Student: Which surface of the target does the binder cover? The target is a nuclease, or possibly one domain of it, from an unclassified Saccharibacter, and the design is a 90-residue minibinder.

Target: MVQELKESGGTPAILTMTPEQFTACLNLVHWSQRQLASILNVPRETVLEWGRGERSIPSDVVLWLKKRADHAQLNPPPRSPTVEEKE

Starting binder: QSPEELKRELLRRFRGGEGSPPSLLGRFDALYRRNRGDPALAREILDIRNDARNRMALAEILPATPERLRVQRRVFDEARRRLEEIARRQ

The predicted pose of the binder on its target:
Amino acid sequence: MVQELKESGGTPAILTMTPEQFTACLNLVHWSQRQLASILNVPRETVLEWGRGERSIPSDVVLWLKKRADHAQLNPPPRSPTVEEKE
Amino acid sequence: QSPEELKRELLRRFRGGEGSPPSLLGRFDALYRRNRGDPALAREILDIRNDARNRMALAEILPATPERLRVQRRVFDEARRRLEEIARRQ
Repeated sequence: MVQELKESGGTPAILTMTPEQFTACLNLVHWSQRQLASILNVPRETVLEWGRGERSIPSDVVLWLKKRADHAQLNPPPRSPTVEEKE
Repeated sequence: QSPEELKRELLRRFRGGEGSPPSLLGRFDALYRRNRGDPALAREILDIRNDARNRMALAEILPATPERLRVQRRVFDEARRRLEEIARRQ
């Protein structure tokens, strides 16, 4: 495994997330930053700072959000659901 | 071919590398530049490109599995087909 070769600042790559990756994960789960703040019970400004790269994202949040986004991507909504006509 | 080797190749085709043929993102950027004078079309190009970039982001930060790779290939292929559709309207 090349994890040690990818190490930057002592934190494994799987436990870090760039601001672009953070925003991408939120888009994949269809959450706003406000909703994420509510889900995590943190100030909205903290989440805004994560998205702008002005504050480090805690490793437990990174791992949790990656898992959420992974699941959402592997289980996309039905493309053409059969919908019964009302009339 | 291992899932990791396949993922690296897909990411190279998506983002590009030195000396490589134009990447898919590079092709989107070129198409956007050619169409800056048509705001609706430029918006469509950016929306497709940004959606693909968002959907490919996990490939950089999660290990490859066959299931993840199938999804990532589908994302790539859909984005490429939509790019080619717009290019043909030119």

Tutor: It covers two helical stretches, E20 to L28 and K66 to L74, where nonpolar side chains lie among charged and polar ones. The binder presents its third and fourth helices and the loop between them. Every structure and outcome here is computed, not measured. Each round tests one substitution on the incumbent, the best design so far, which only a better variant replaces.

Student: Binder I61, in that loop, touches target Q21 and K66. Briefly, what does I61L do to binding?

Tutor: It is predicted to impair it greatly, leaving no reliable pose. Leucine is just as nonpolar but branches farther from the backbone, so shape probably matters here.

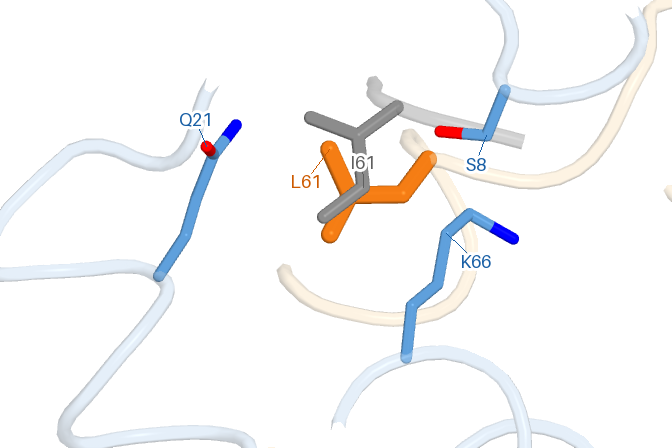
I61L near target S8, Q21 and K66, with the old side chain gray, the new one orange and target residues blue. In every panel, a dashed line is a polar contact in that particular model; a bond that most other predictions lack is treated as absent in the text.

Student: Binder A59, in helix 3, has no steady target contact. Is my colleague right that A59F binds more poorly?

Tutor: Yes, the prediction is weaker binding, with an uncertain placement. No lost contact explains it, though the ring may crowd its surroundings.

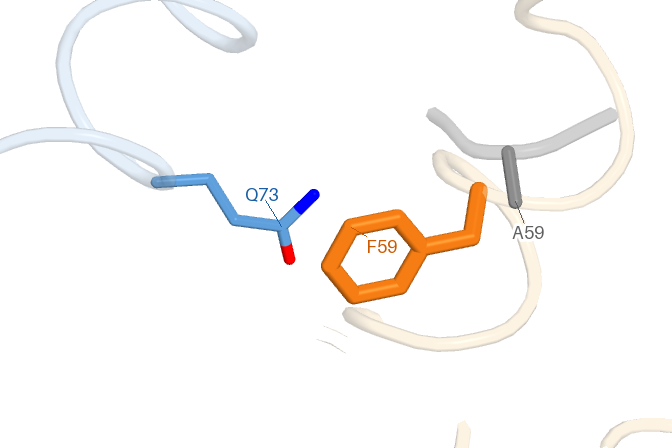
A59F with target Q73.

Student: Binder E67, in helix 4, lies against target L74. What would you expect from E67G?

Tutor: Much weaker predicted binding, and no dependable pose. Glycine removes the carbons that meet L74 and may also loosen the helix.

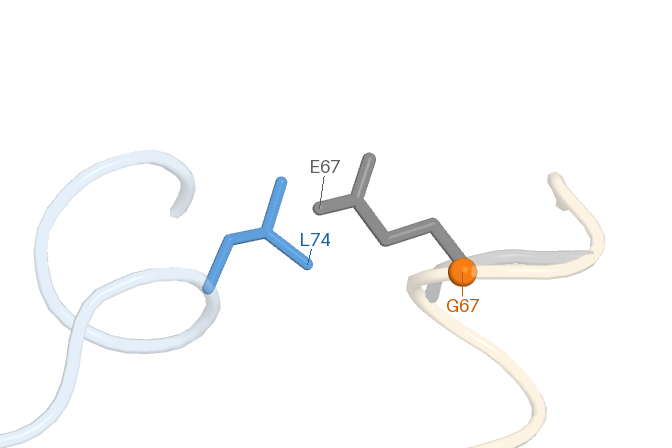
E67G laid onto the earlier design's pose, with target L74.

Student: Binder L58, in helix 3, meets target L28, A69, D70 and Q73. Assess whether L58H gains or loses affinity.

Tutor: It is expected to lose a great deal, and its position becomes unclear. A rigid polar ring probably fits badly against nonpolar L28 and A69.

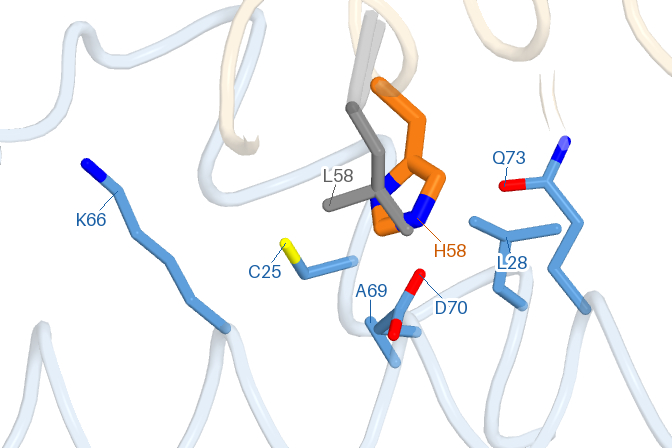
L58H among target C25, L28, K66, A69, D70 and Q73.

Student: Binder R55, in helix 3, touches target L28 and has a backbone hydrogen bond with Q73. Gain, loss or no change from R55L?

Tutor: A predicted loss, without a settled pose. Leucine could suit L28, but presumably lacks the reach and polar tip useful near Q73.

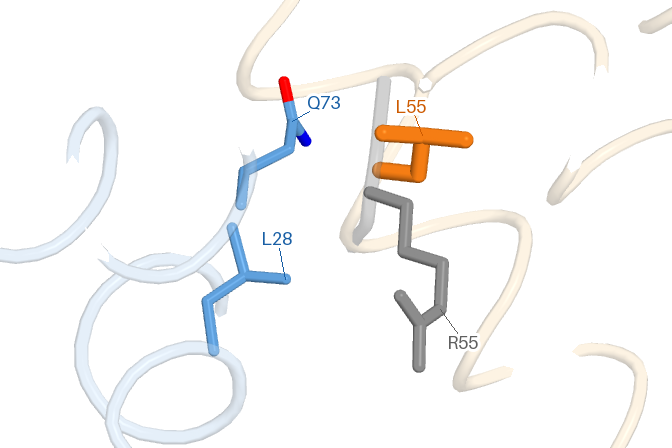
R55L with target L28 and Q73.

Student: How would binding shift if that same arginine took on the substitution R55D?

Tutor: It is predicted to weaken sharply, again with no trustworthy pose. Aspartate is short and reverses the charge. Its faring worse than leucine suggests that arginine's nonpolar stem matters too.

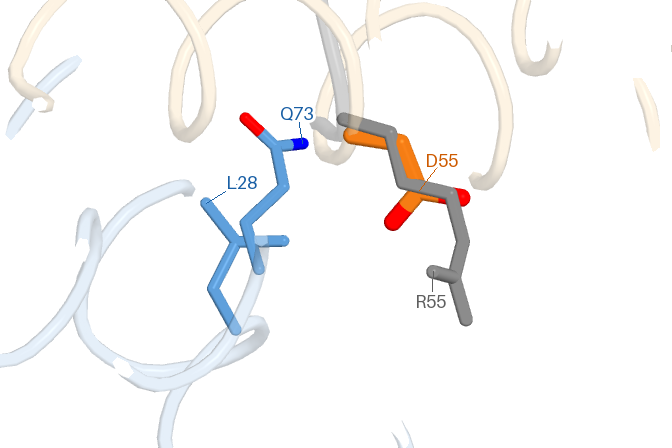
R55D laid onto the earlier design's pose, with target L28 and Q73.

Student: Binder L62, in the loop, rests on target K66 and D70. In brief, L62K and binding?

Tutor: Badly impaired in the prediction, with no clear docking arrangement. Lysine might pair with D70, but it probably trades nonpolar contact for repulsion from K66.

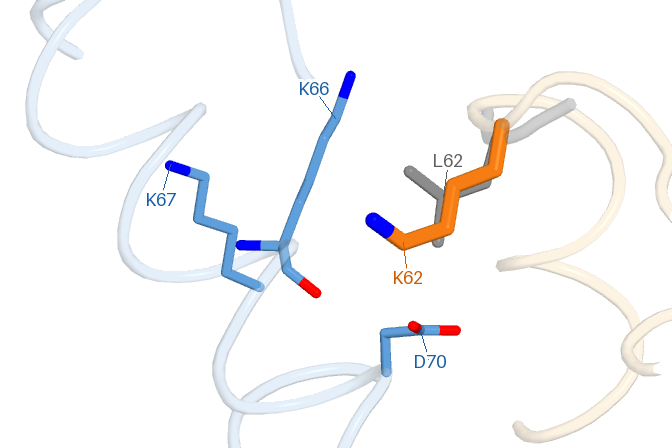
L62K with target K66, K67 and D70.

Student: Binder N54, in helix 3, touches target A24 and N27. My colleague thinks N54L binds less well. Is that so?

Tutor: Yes, far less well by prediction, and no pose is convincing. Leucine may be too bulky or too nonpolar beside N27.

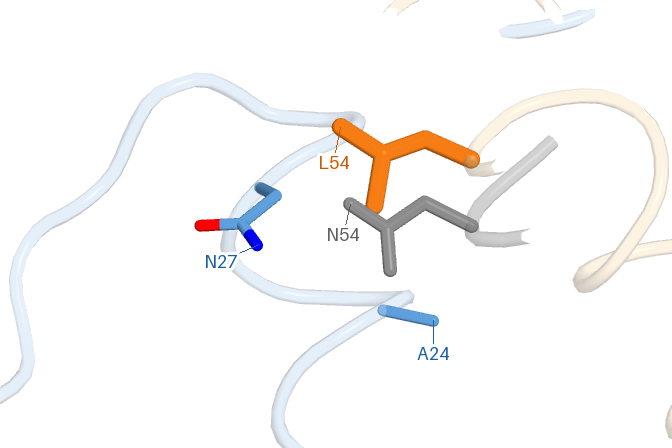
N54L with target A24 and N27.

Student: Back to binder L58, against target L28, A69, D70 and Q73. What should L58V do?

Tutor: It is predicted to strengthen binding, and becomes the incumbent. The pose shifts, and valine meets target A24, C25, L28, K66 and A69. Binder N54 gains L28, and R55 swaps its backbone bond with Q73 for another hydrogen bond and closer packing. Binder R53 loses its salt bridge to E20, and L62 leaves D70. The shorter side chain probably lets the helix settle into the nonpolar patch.

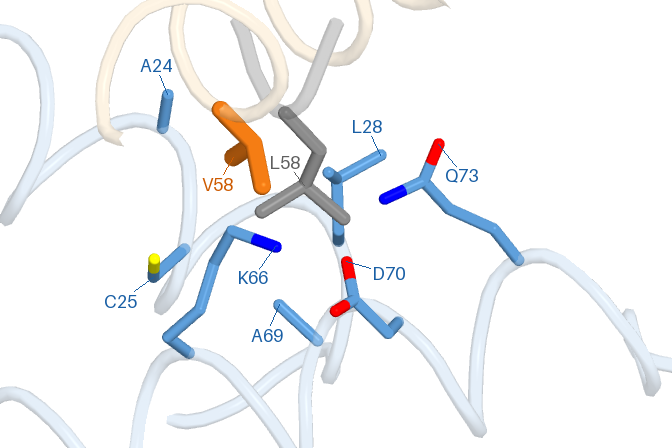
L58V among target A24, C25, L28, K66, A69, D70 and Q73.

Student: Binder I61 now touches target L15, Q21 and K66. Is I61T likely to gain or lose affinity?

Tutor: To lose heavily, by prediction, with no secure placement. Threonine keeps the early branch but is smaller and polar, so branching alone seems insufficient.

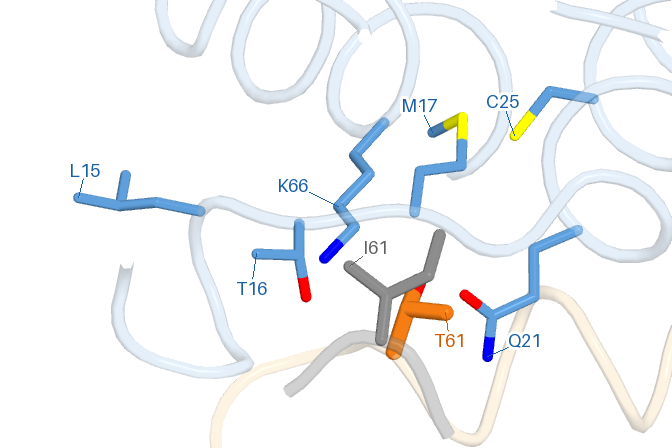
I61T among target L15, T16, M17, Q21, C25 and K66.

Student: Binder V58 sits among target A24, C25, L28, K66 and A69. Gain, loss or no change from V58I?

Tutor: A large predicted loss, and the pose is in doubt. Isoleucine adds just one carbon. Since leucine and histidine also trail valine, space here is probably tight.

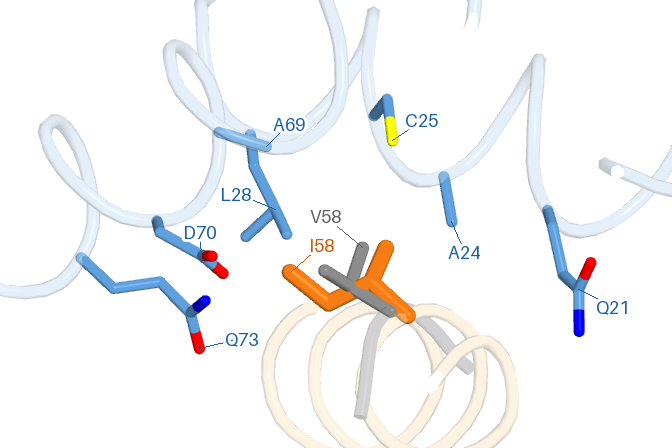
V58I among target Q21, A24, C25, L28, A69, D70 and Q73.

Student: Binder P63, in the loop, contacts target L5. How would binding shift with P63F?

Tutor: It is expected to weaken greatly. Phenylalanine finds no lasting contact, and the pose moves. Binder R55 reverts to its backbone bond with Q73, N54 leaves L28, and L62 and E67 regain D70 and L74. Proline's rigidity may be what shapes this loop.

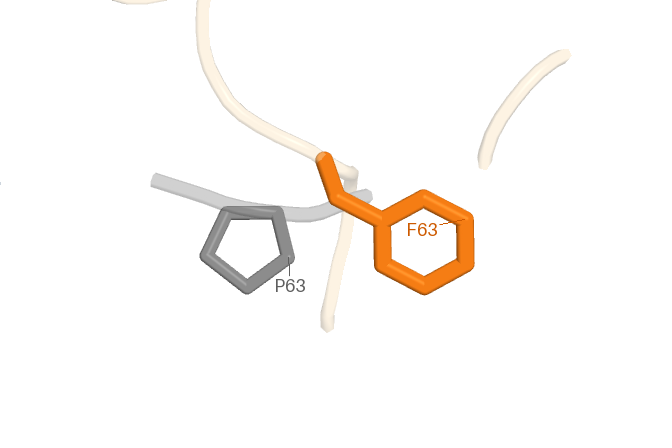
P63F with the old binder laid onto the new pose, and no target residue close enough to draw.

Student: Binder N54 now lies against target A24 and L28. Briefly, what does N54W do?

Tutor: It severely impairs predicted binding, and no pose stands out. The large indole probably cannot fit so near the target helix.

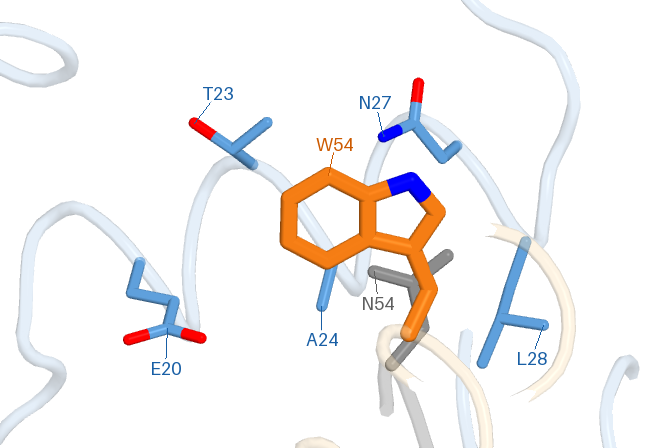
N54W with target E20, T23, A24, N27 and L28.

Student: Binder E60, at the end of helix 3, only grazes target Q21. Does E60T bind more poorly, as my colleague thinks?

Tutor: No, it is predicted to bind more strongly, and joins V58 in the incumbent. Threonine makes two hydrogen bonds with Q21, one involving backbone, while binder I61 loses L15. A short hydroxyl side chain may meet that amide more readily than flexible glutamate.

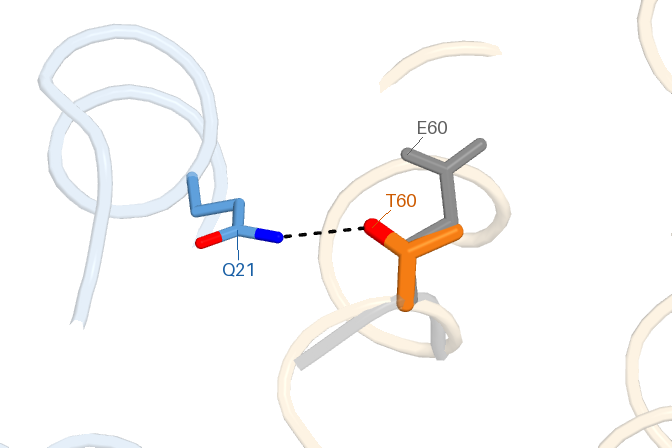
E60T with target Q21.

Student: Here binder N54 touches target A24, N27 and L28, and hydrogen-bonds to N27. What do you expect of N54Y?

Tutor: Much weaker computed binding, with an unresolved pose. Tyrosine's hydroxyl seems no substitute for the amide. All three replacements are larger and less polar than asparagine, and either property could be responsible.

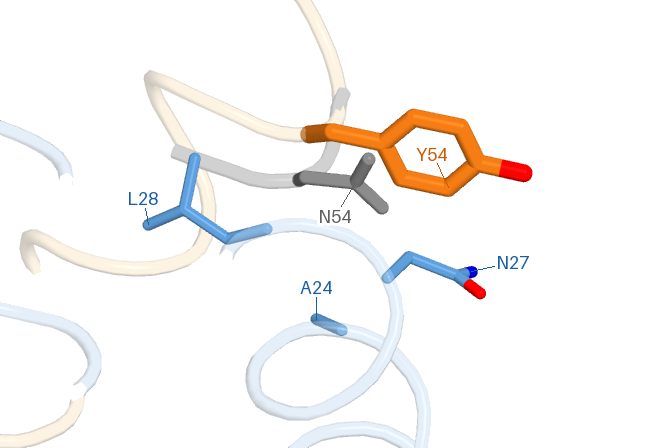
N54Y with target A24, N27 and L28.

Student: Binder I61 is back to touching target Q21 and K66. Assess the affinity of I61A.

Tutor: A steep drop is predicted, with no credible pose. Alanine probably leaves a gap. Together with leucine and threonine, it suggests that this site needs both isoleucine's bulk and its shape.

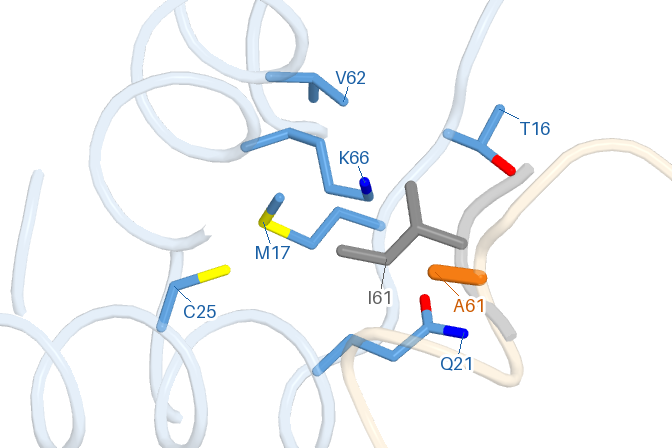
I61A laid onto the earlier design's pose, with target T16, M17, Q21, C25, V62 and K66.

Student: Binder A57, in helix 3, just brushes target E20, Q21 and A24. Gain, loss or no change from A57T?

Tutor: A predicted gain, so the incumbent now carries T57, V58 and T60. Threonine nestles against Q21 and A24, probably filling space that alanine leaves empty. As the pose shifts, binder V58 reaches Q73 and L62 reaches I14, while R55 trades packing against Q73 for the backbone bond. N54 gives up L28 and its hydrogen bond to N27.

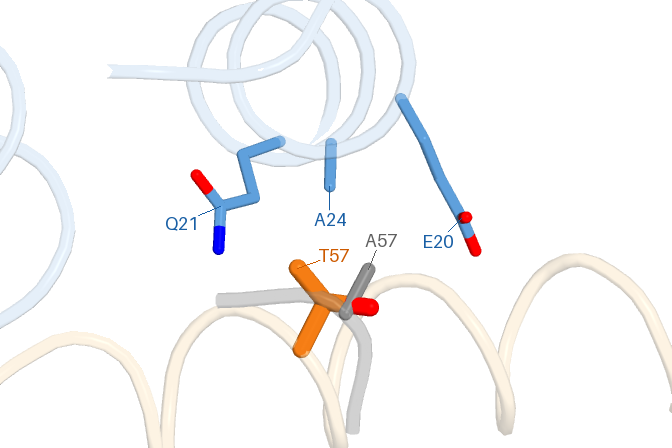
A57T with target E20, Q21 and A24.

Student: Binder R68, in helix 4, lies against target D70 and forms a salt bridge with it. How would R68M shift binding?

Tutor: It is predicted to weaken it greatly. Methionine touches D70, Q73 and L74, but cannot pair with a charge. The pose moves, and among other rearrangements binder V58 loses Q73 and L62 loses I14. The wider contact apparently cannot make up for the salt bridge.

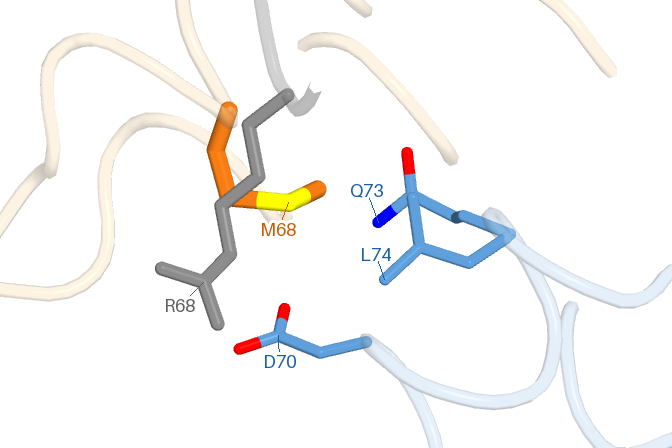
R68M with target D70, Q73 and L74.

Student: Binder T60 has no steady target contact in the incumbent's current pose. In brief, T60L and binding?

Tutor: Greatly impaired, by prediction. Leucine only skims Q21, although binder T57 gains E20, V71 gains L74, and I61 gains a backbone hydrogen bond with K66. These contacts do not explain the loss. As with glutamate, a longer side chain may suit this spot less than threonine.

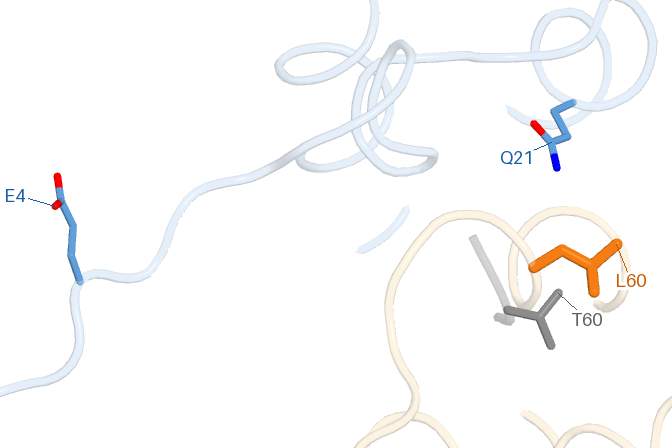
T60L with target E4 and Q21.

Student: Which design is best overall?

Tutor: The one combining A57T, L58V and E60T. Its predicted binding is far better than the starting design's, and its interface is modelled with confidence.

Final binder: QSPEELKRELLRRFRGGEGSPPSLLGRFDALYRRNRGDPALAREILDIRNDARNRMTVATILPATPERLRVQRRVFDEARRRLEEIARRQ

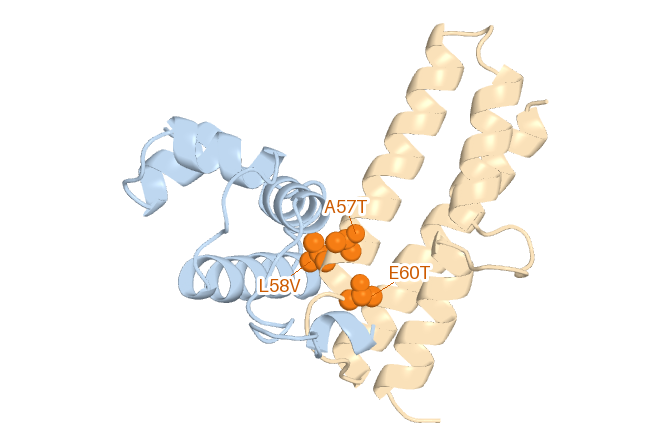
The final complex, with the target pale blue, the binder pale orange and side chains that differ from the start as orange spheres.

Student: What does this target want from a binder?

Tutor: The predictions favor a compact, nonpolar valine at binder position 58, against target A24, C25, L28, A69 and Q73. Nearby they favor threonine at 57, against Q21 and A24, and at 60, though that residue's bonds to Q21 do not persist. In the loop they favor isoleucine at 61 against Q21 and K66, leucine at 62 against I14, K66 and D70, and proline at 63 beside I14.

Around this center, they favor small, polar N54 by target A24, long R55 by Q73, E67 against L74, and R68 paired with D70. Binder R15 also forms a salt bridge with E20, and V71 touches Q73, but neither position is tested.

They argue against extra bulk at binder positions 54, 58, 59 and 60, reshaping 61 or 63, lysine at 62, glycine at 67, and giving up the arginines at 55 and 68.